The target is a DUF1697 domain-containing protein from Pseudomonadota.

Target sequence: MNTQTFIAFLRGVMPSGKNAVKMADIRRVLSDSGLQNVRTWIQSGNIAFETASSAADSAAHIHERLQTQLNVDLAVIVKTPAELQQILAENPFTGEAYDGKRVFFALANQPLADTAGLAAQDFGDEKLRICPQAAYMYIPQDASRSKLGNAFLEKQLGIRLTTRNENTLRKMITF

Starting binder sequence: MDKEVKEIVDSVLKKYKGLYSKEILEEAYKKLKKLGLKPYLSKEGFNSFVDNDPEYLKKFLKQ

Modelled complex:
Amino acid sequence: MNTQTFIAFLRGVMPSGKNAVKMADIRRVLSDSGLQNVRTWIQSGNIAFETASSAADSAAHIHERLQTQLNVDLAVIVKTPAELQQILAENPFTGEAYDGKRVFFALANQPLADTAGLAAQDFGDEKLRICPQAAYMYIPQDASRSKLGNAFLEKQLGIRLTTRNENTLRKMITF
Amino acid sequence: MDKEVKEIVDSVLKKYKGLYSKEILEEAYKKLKKLGLKPYLSKEGFNSFVDNDPEYLKKFLKQ
């Protein structure tokens, strides 16, 4: 069986509390479970690995192993580098009108749809675009007081999401 | 506020001007320090903590 590179994004890793986890422990647990070439980037839980299993089976496997071995309950979104490249290429908030550092990418294990009619909603200076591959959020000011964000989209769309910035996605593509 | 801490917060504030207030970044740094979370206390470590999901900082401060 041929192995393939995947990127897992953990939803809701925290420095302390119930879902606190050390990246070194994640690398150890997942390597011991049979995933190959396990590497992590920064503390938010961005994991590169190789496996012959599918993306869906990998998401379930990672969630189960971290839960049983590290006592955390973190949803796991899995993408290939090619999927991340496509997500970045289809970012609608580019060019001189936008500061790319203020674009955020909400990821899911399933195609997204605007089931809540958010395209008709006015977010002021903030922008939202929901595409099958990702939701794109432009947050030009004060992210701590923004109407947009991961929790807002999860509530509106009824699915689990995790959000990253462009720098992290680009890092993981070539990691 | 310690001069070194001020420099770390100011550098991140300049990088993310408009996204986060100085008060919120200072509060986050103080909490990380109080909890003894050393990997987050360097300039690079604090930057990587802030360079994340916008709600991450907000949730951390609620804890």

Every structure and every effect on binding described here comes from computation, not from experiment.

## Design 1: L19K and P54A

The starting binder is the first incumbent, the best design so far. Its loop residue Leu19 rests against target Arg102 and Ala143 and shares a backbone hydrogen bond with Ala143, while its Pro54 touches target Phe104 and Ala143. Together, L19K and P54A weaken the predicted association. No reliable pose emerges. Lost nonpolar packing is a plausible cause, but neither replacement can be singled out.

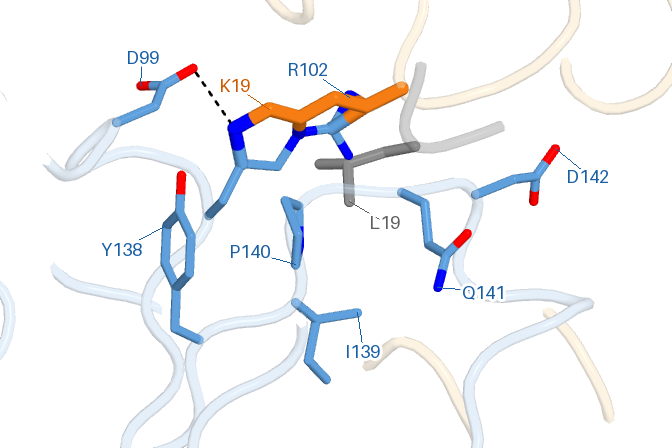
L19K near target Arg102, Ile139 and Asp142, with the old side chain gray, the new one orange and target residues blue. Each close-up shows one of several predicted models, with close polar atoms joined by dashes; the description keeps to bonds found in a majority of the models.

## Design 2: D53T

Binder Asp53 lies in a loop against target Thr163. With D53T installed, the binder is expected to prove far inferior, and it cannot be placed with confidence. Threonine branches close to the backbone, which may suit this loop poorly.

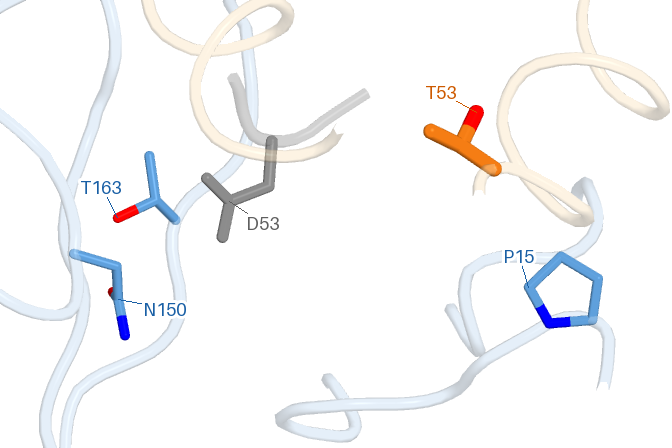
D53T laid onto the incumbent's pose, near target Pro15, Asn150 and Thr163.

## Design 3: L32E and D53R

Leu32, in the binder's second helix, contacts target Pro15, and binder Asp53 meets target Thr163. Once L32E and D53R are introduced, predicted binding becomes much weaker. The bound arrangement is uncertain. A carboxylate beside the nonpolar proline ring could be responsible, as could the bulky arginine.

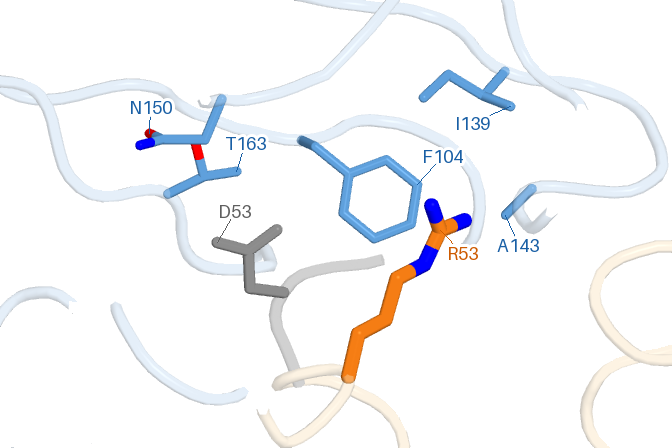
D53R laid onto the incumbent's pose, near target Phe104, Asn150 and Thr163.

## Design 4: K58D and K59M

In the binder's fourth helix, Lys58 grazes target Ser144, and Lys59 lies against target Met14, near the like charge of Arg11. The computed effect of K58D with K59M is neutral.

Asp58 brushes target Ala143, and Met59 contacts target Gly12 and Met14. The pose shifts, gaining hydrogen bonds to target Asp142 and Ser44 but losing the bond to Asn165, among other changes. Gains and losses may cancel.

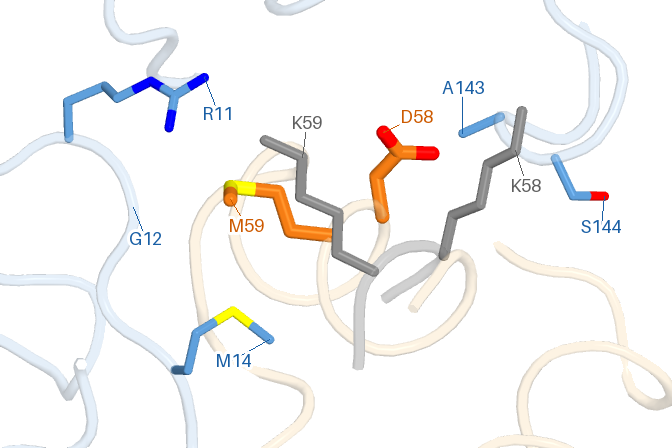
K58D and K59M with target Arg11, Gly12, Met14, Ala143 and Ser144.

## Design 5: K17R

Binder Lys17, in a loop, hydrogen-bonds through its backbone to target Arg102. For K17R, predicted binding is flat. Arginine keeps the same bond, and a contact made by the main chain probably depends little on the side chain.

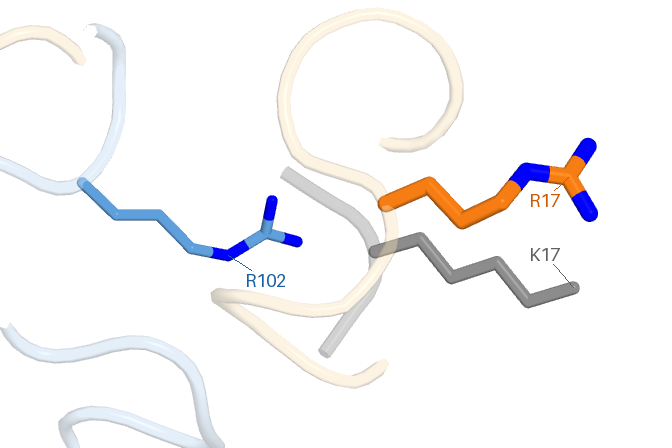
K17R beside target Arg102.

## Design 6: K17S and K59M

Binder Lys17 offers its backbone to target Arg102, while binder Lys59 touches target Met14 near Arg11. Relative to the incumbent, K17S and K59M leave the modelled association essentially unaltered. Ser17 retains the backbone bond and Met59 the packing. Removing the like charge near Arg11 brings no evident benefit in this pair, suggesting that any repulsion is mild.

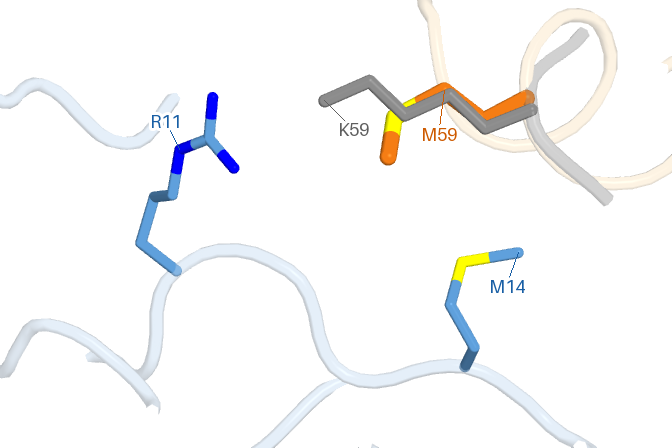
K59M beside target Arg11 and Met14.

## Design 7: L32F and D53K

Binder Leu32 and Asp53 touch target Pro15 and Thr163, respectively. With L32F and D53K installed, the binder is predicted to be about equivalent.

Phe32 stays against Pro15, while Lys53 bonds to the backbone of target Val13 and touches Ser44. Elsewhere, binder Tyr16 gains contacts with target Lys101 and Asn165, but binder Asp51 and Gln63 lose hydrogen bonds. Position 53 can therefore do without a negative charge in this combination, perhaps because lysine finds other partners.

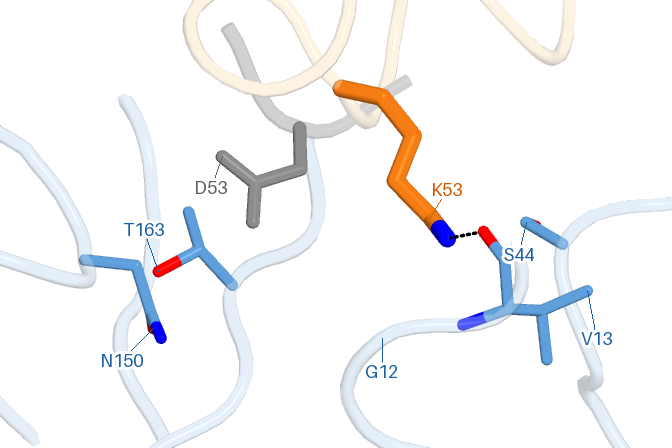
D53K among target Val13, Ser44, Asn150 and Thr163.

## Design 8: Y40N

Binder Tyr40, in a loop, leans on target Pro15 and Gln43. Once Y40N is introduced, expected binding is neither tighter nor weaker. Asn40 hydrogen-bonds to Gln43, and this polar contact may compensate for the lost ring.

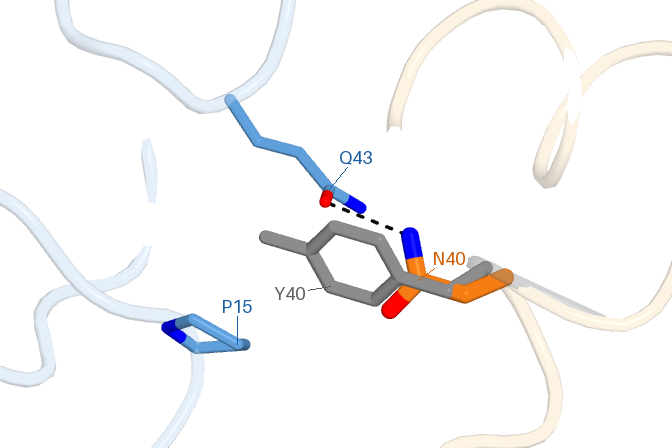
Y40N beside target Pro15 and Gln43.

## Design 9: S48I and D53S

Ser48, in the binder's third helix, sits against target Ile42, and binder Asp53 against target Thr163. The predicted effect of S48I with D53S is a reduction in binding. No dependable pose shows whether added bulk at one site or a shorter side chain at the other is responsible.

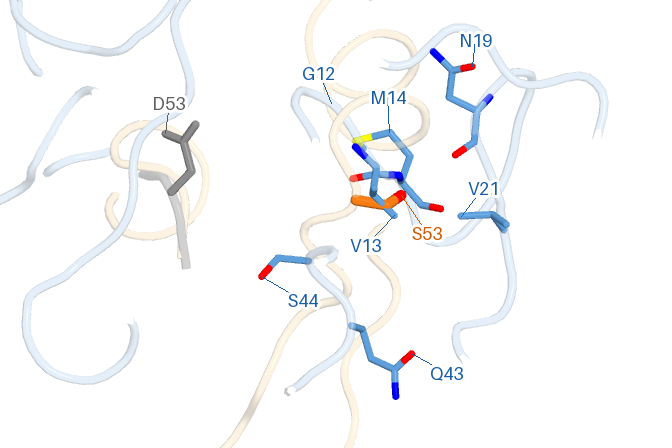
D53S laid onto the incumbent's pose, near target Val13, Met14, Gln43 and Ser44.

## Design 10: I24F

Ile24, in the binder's second helix, only skims target Ser144. For I24F, computed binding stays level. Phe24 meets Ser144 more fully, while binder Glu55 loses contact with target Gly149. An aromatic ring probably gains little from covering a small polar residue.

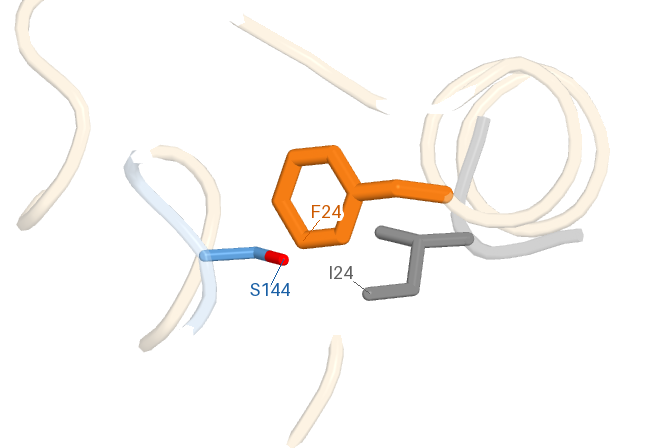
I24F beside target Ser144.

## Design 11: L19D and L37I

Binder Leu19 contacts target Arg102 and Ala143, and Leu37, in another binder loop, contacts target Pro15. L19D and L37I weaken the predicted association relative to the incumbent. The new contacts cannot be assigned reliably. Aspartate might attract Arg102 but would poorly replace leucine's nonpolar surface, and the altered branching at position 37 may also matter.

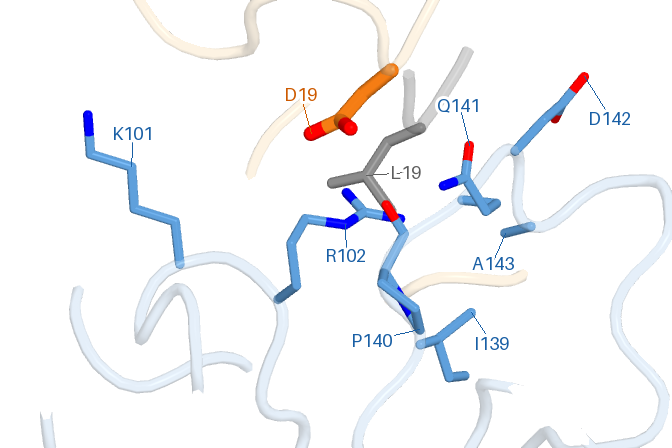
L19D near target Lys101, Arg102, Asp142 and Ala143.

## Design 12: L19K and N52L

Binder Leu19 lies against target Arg102 and Ala143, whereas the binder's loop residue Asn52 has only glancing contact with target Ser44, Phe104 and Asn165. With L19K and N52L installed, the binder is expected to be inferior. Its placement is unresolved. L19K also features in design 1, which casts suspicion on the lysine without isolating it.

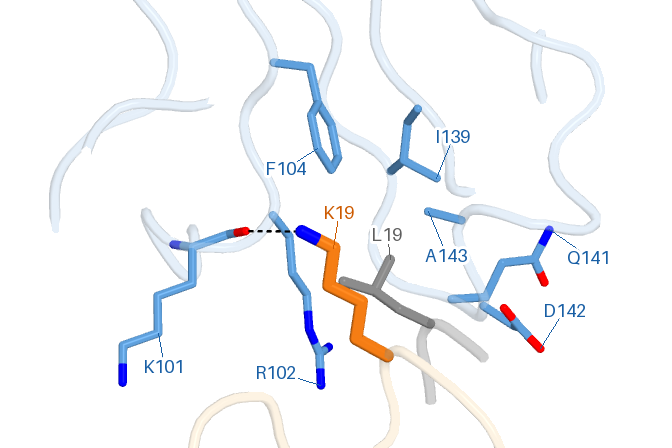
L19K near target Arg102, Phe104 and Ala143.

## Design 13: S48I

Binder Ser48, which touches target Ile42, now changes alone. Once S48I is introduced, the binder becomes far weaker in prediction, with no trustworthy pose. Although the neighbour is hydrophobic, there may be too little room for a branched side chain. This replacement could be enough to explain the loss in design 9.

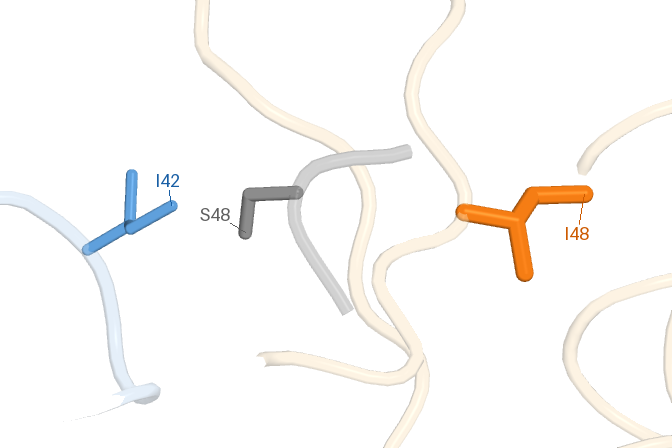
S48I laid onto the incumbent's pose, beside target Ile42.

## Design 14: N47E

Asn47, in the binder's third helix, has no consistent partner on the target. The modelled effect of N47E on binding is neutral. Glu47 finds no lasting contact either, which probably explains why the added charge is tolerated.

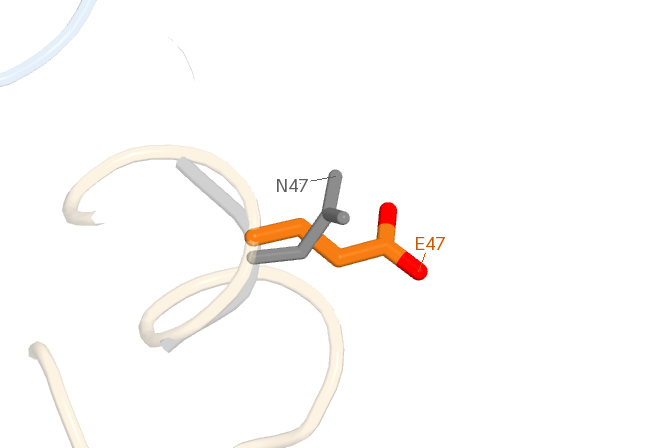
N47E, with no target residue close enough to be drawn.

## Design 15: L37F and D53L

Binder Leu37 meets target Pro15, and binder Asp53 meets target Thr163. For L37F with D53L, predicted binding is down, and the geometry of the complex is in doubt. Phenylalanine may crowd the proline, or leucine may be unsuited to a partly polar site.

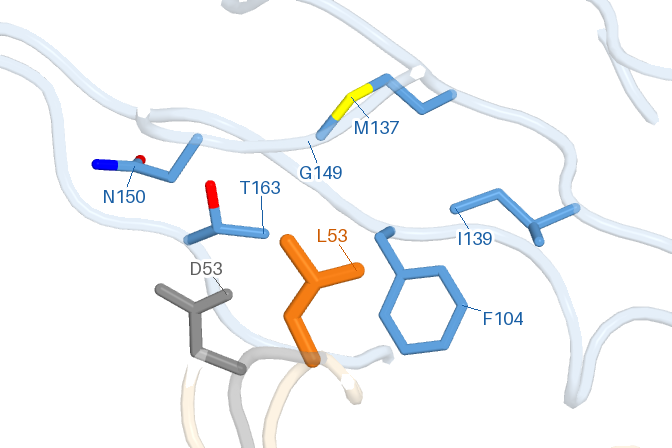
D53L among target Phe104, Ile139, Asn150 and Thr163.

## Design 16: L19H and F60Y

Binder Leu19 touches target Arg102 and Ala143, while Phe60, in the binder's fourth helix, covers target Met14 and Pro15. L19H and F60Y weaken the computed association, leaving no well-defined pose. Both add polarity to a nonpolar side chain at the interface, and either could account for the loss.

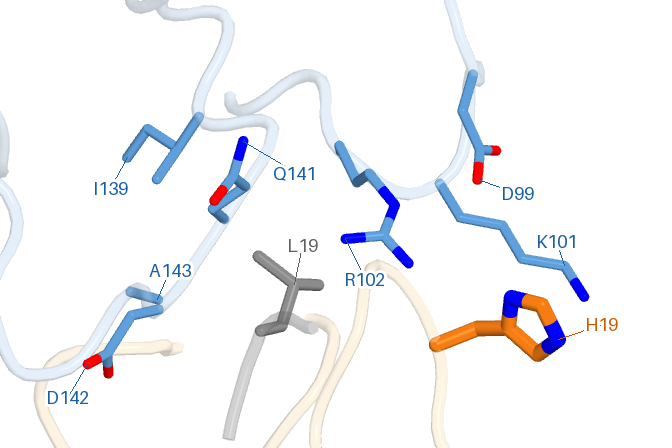
L19H laid onto the incumbent's pose, near target Arg102, Asp142 and Ala143.

## Design 17: P39E

Binder Pro39 sits in a loop and makes no persistent contact with the target. With P39E installed, the binder is predicted to be far superior, and this design becomes the incumbent.

Glu39 lies against target Gln43. Binder Glu44 now reaches target Trp41, and binder Tyr16 touches target Lys101 and hydrogen-bonds to Asn165. Those Tyr16 contacts also appear in design 7 without a net gain, so they are unlikely to be the whole explanation. Removing proline's constraint on the backbone may let the loop and the following helix settle against the target, with glutamate supplying extra reach.

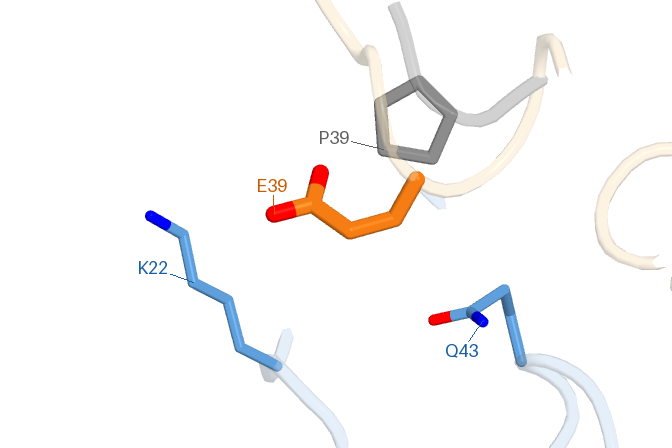
P39E near target Lys22 and Gln43.

## Design 18: K58E

In the incumbent, which now carries P39E, Lys58 hydrogen-bonds to the backbone of target Ser144. Once K58E is introduced, expected binding becomes far weaker.

Glu58 still touches Ser144 but cannot donate a hydrogen bond as lysine does. Despite some new contacts elsewhere, binder Glu39 and Glu44 part from target Gln43 and Trp41, and binder Ser48 loses its bond to the Gln43 backbone. Lys58 may thus steady this particular pose. That would fit the tolerance of K58D in design 4, where there is no such bond to lose.

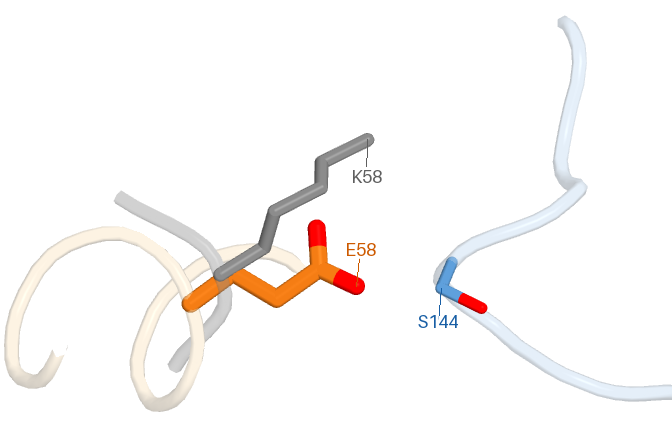
K58E beside target Ser144.

## Design 19: L37V and E55N

Binder Leu37 touches target Pro15. Glu55, in the binder's fourth helix, contacts target Gly149 and Ala151 and bonds to the Ala151 backbone. Judged against the incumbent, the predicted effect of L37V with E55N is an improvement, and both are kept.

Val37 remains against Pro15, while Asn55 bonds to the backbone of target Ala143. Binder Lys15, Leu35 and Pro54 gain contacts with target Lys101, Ser16 and Gly149, respectively, although binder Tyr56 loses packing against target Val13 and binder Gln63 its bond to Ser16. The shorter side chains may permit a closer fit, but their contributions cannot be separated.

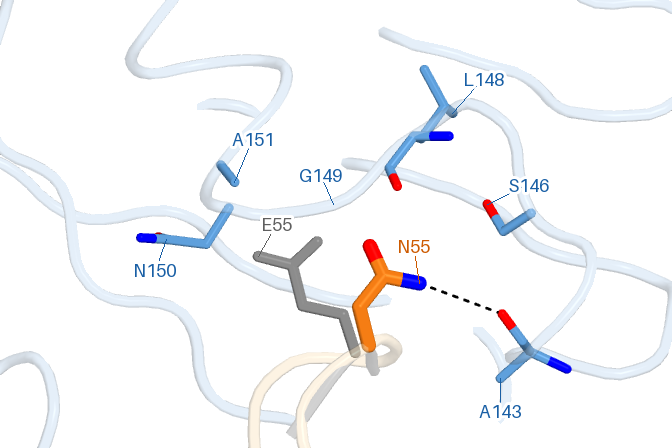
E55N near target Ala143, Gly149, Asn150 and Ala151.

## What the target favors

The best design overall is design 19, which carries L37V, P39E and E55N. It is predicted to bind far better than the starting binder, with a confidently modelled interface.

Final binder sequence: MDKEVKEIVDSVLKKYKGLYSKEILEEAYKKLKKLGVKEYLSKEGFNSFVDNDPNYLKKFLKQ

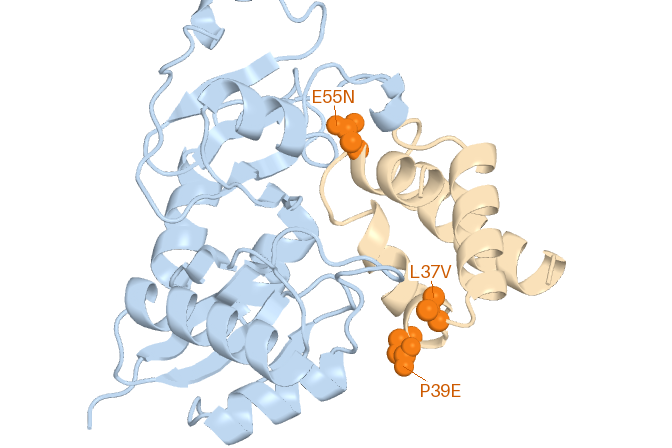
The final complex, with the target pale blue, the binder pale orange and the side chains changed by L37V, P39E and E55N as orange spheres.

The predictions favor nonpolar cover for target Met14 and Pro15, supplied by binder Leu32, Val37, Phe49, Tyr56 and Phe60. At a second patch, binder Leu19 and Pro54 flank target Phe104, and backbone hydrogen bonds tie binder positions 15, 17 and 19 to target Lys101, Arg102 and Ala143. Leucine is the safest choice at 19, since every design replacing it fares worse, although none changes it alone.

Around these patches, the predictions favor well-placed polar residues: glutamate instead of proline at binder position 39, a small serine at 48 beside target Gln43, and asparagine at 55 in combination with valine at 37. Binder Asp51 bonds to target Asn165 and Asn167, and binder Asp53 to target Asn150 and Thr163. Asp53 is best retained, as only lysine, accompanied by L32F, replaces it without a predicted loss.

The clearest things to avoid are isoleucine at 48, threonine at 53 and, once Glu39 is present, glutamate in place of Lys58. Binder positions 17, 24, 40, 47 and 59 accept the replacements tried in the starting binder, but show no predicted gain from them.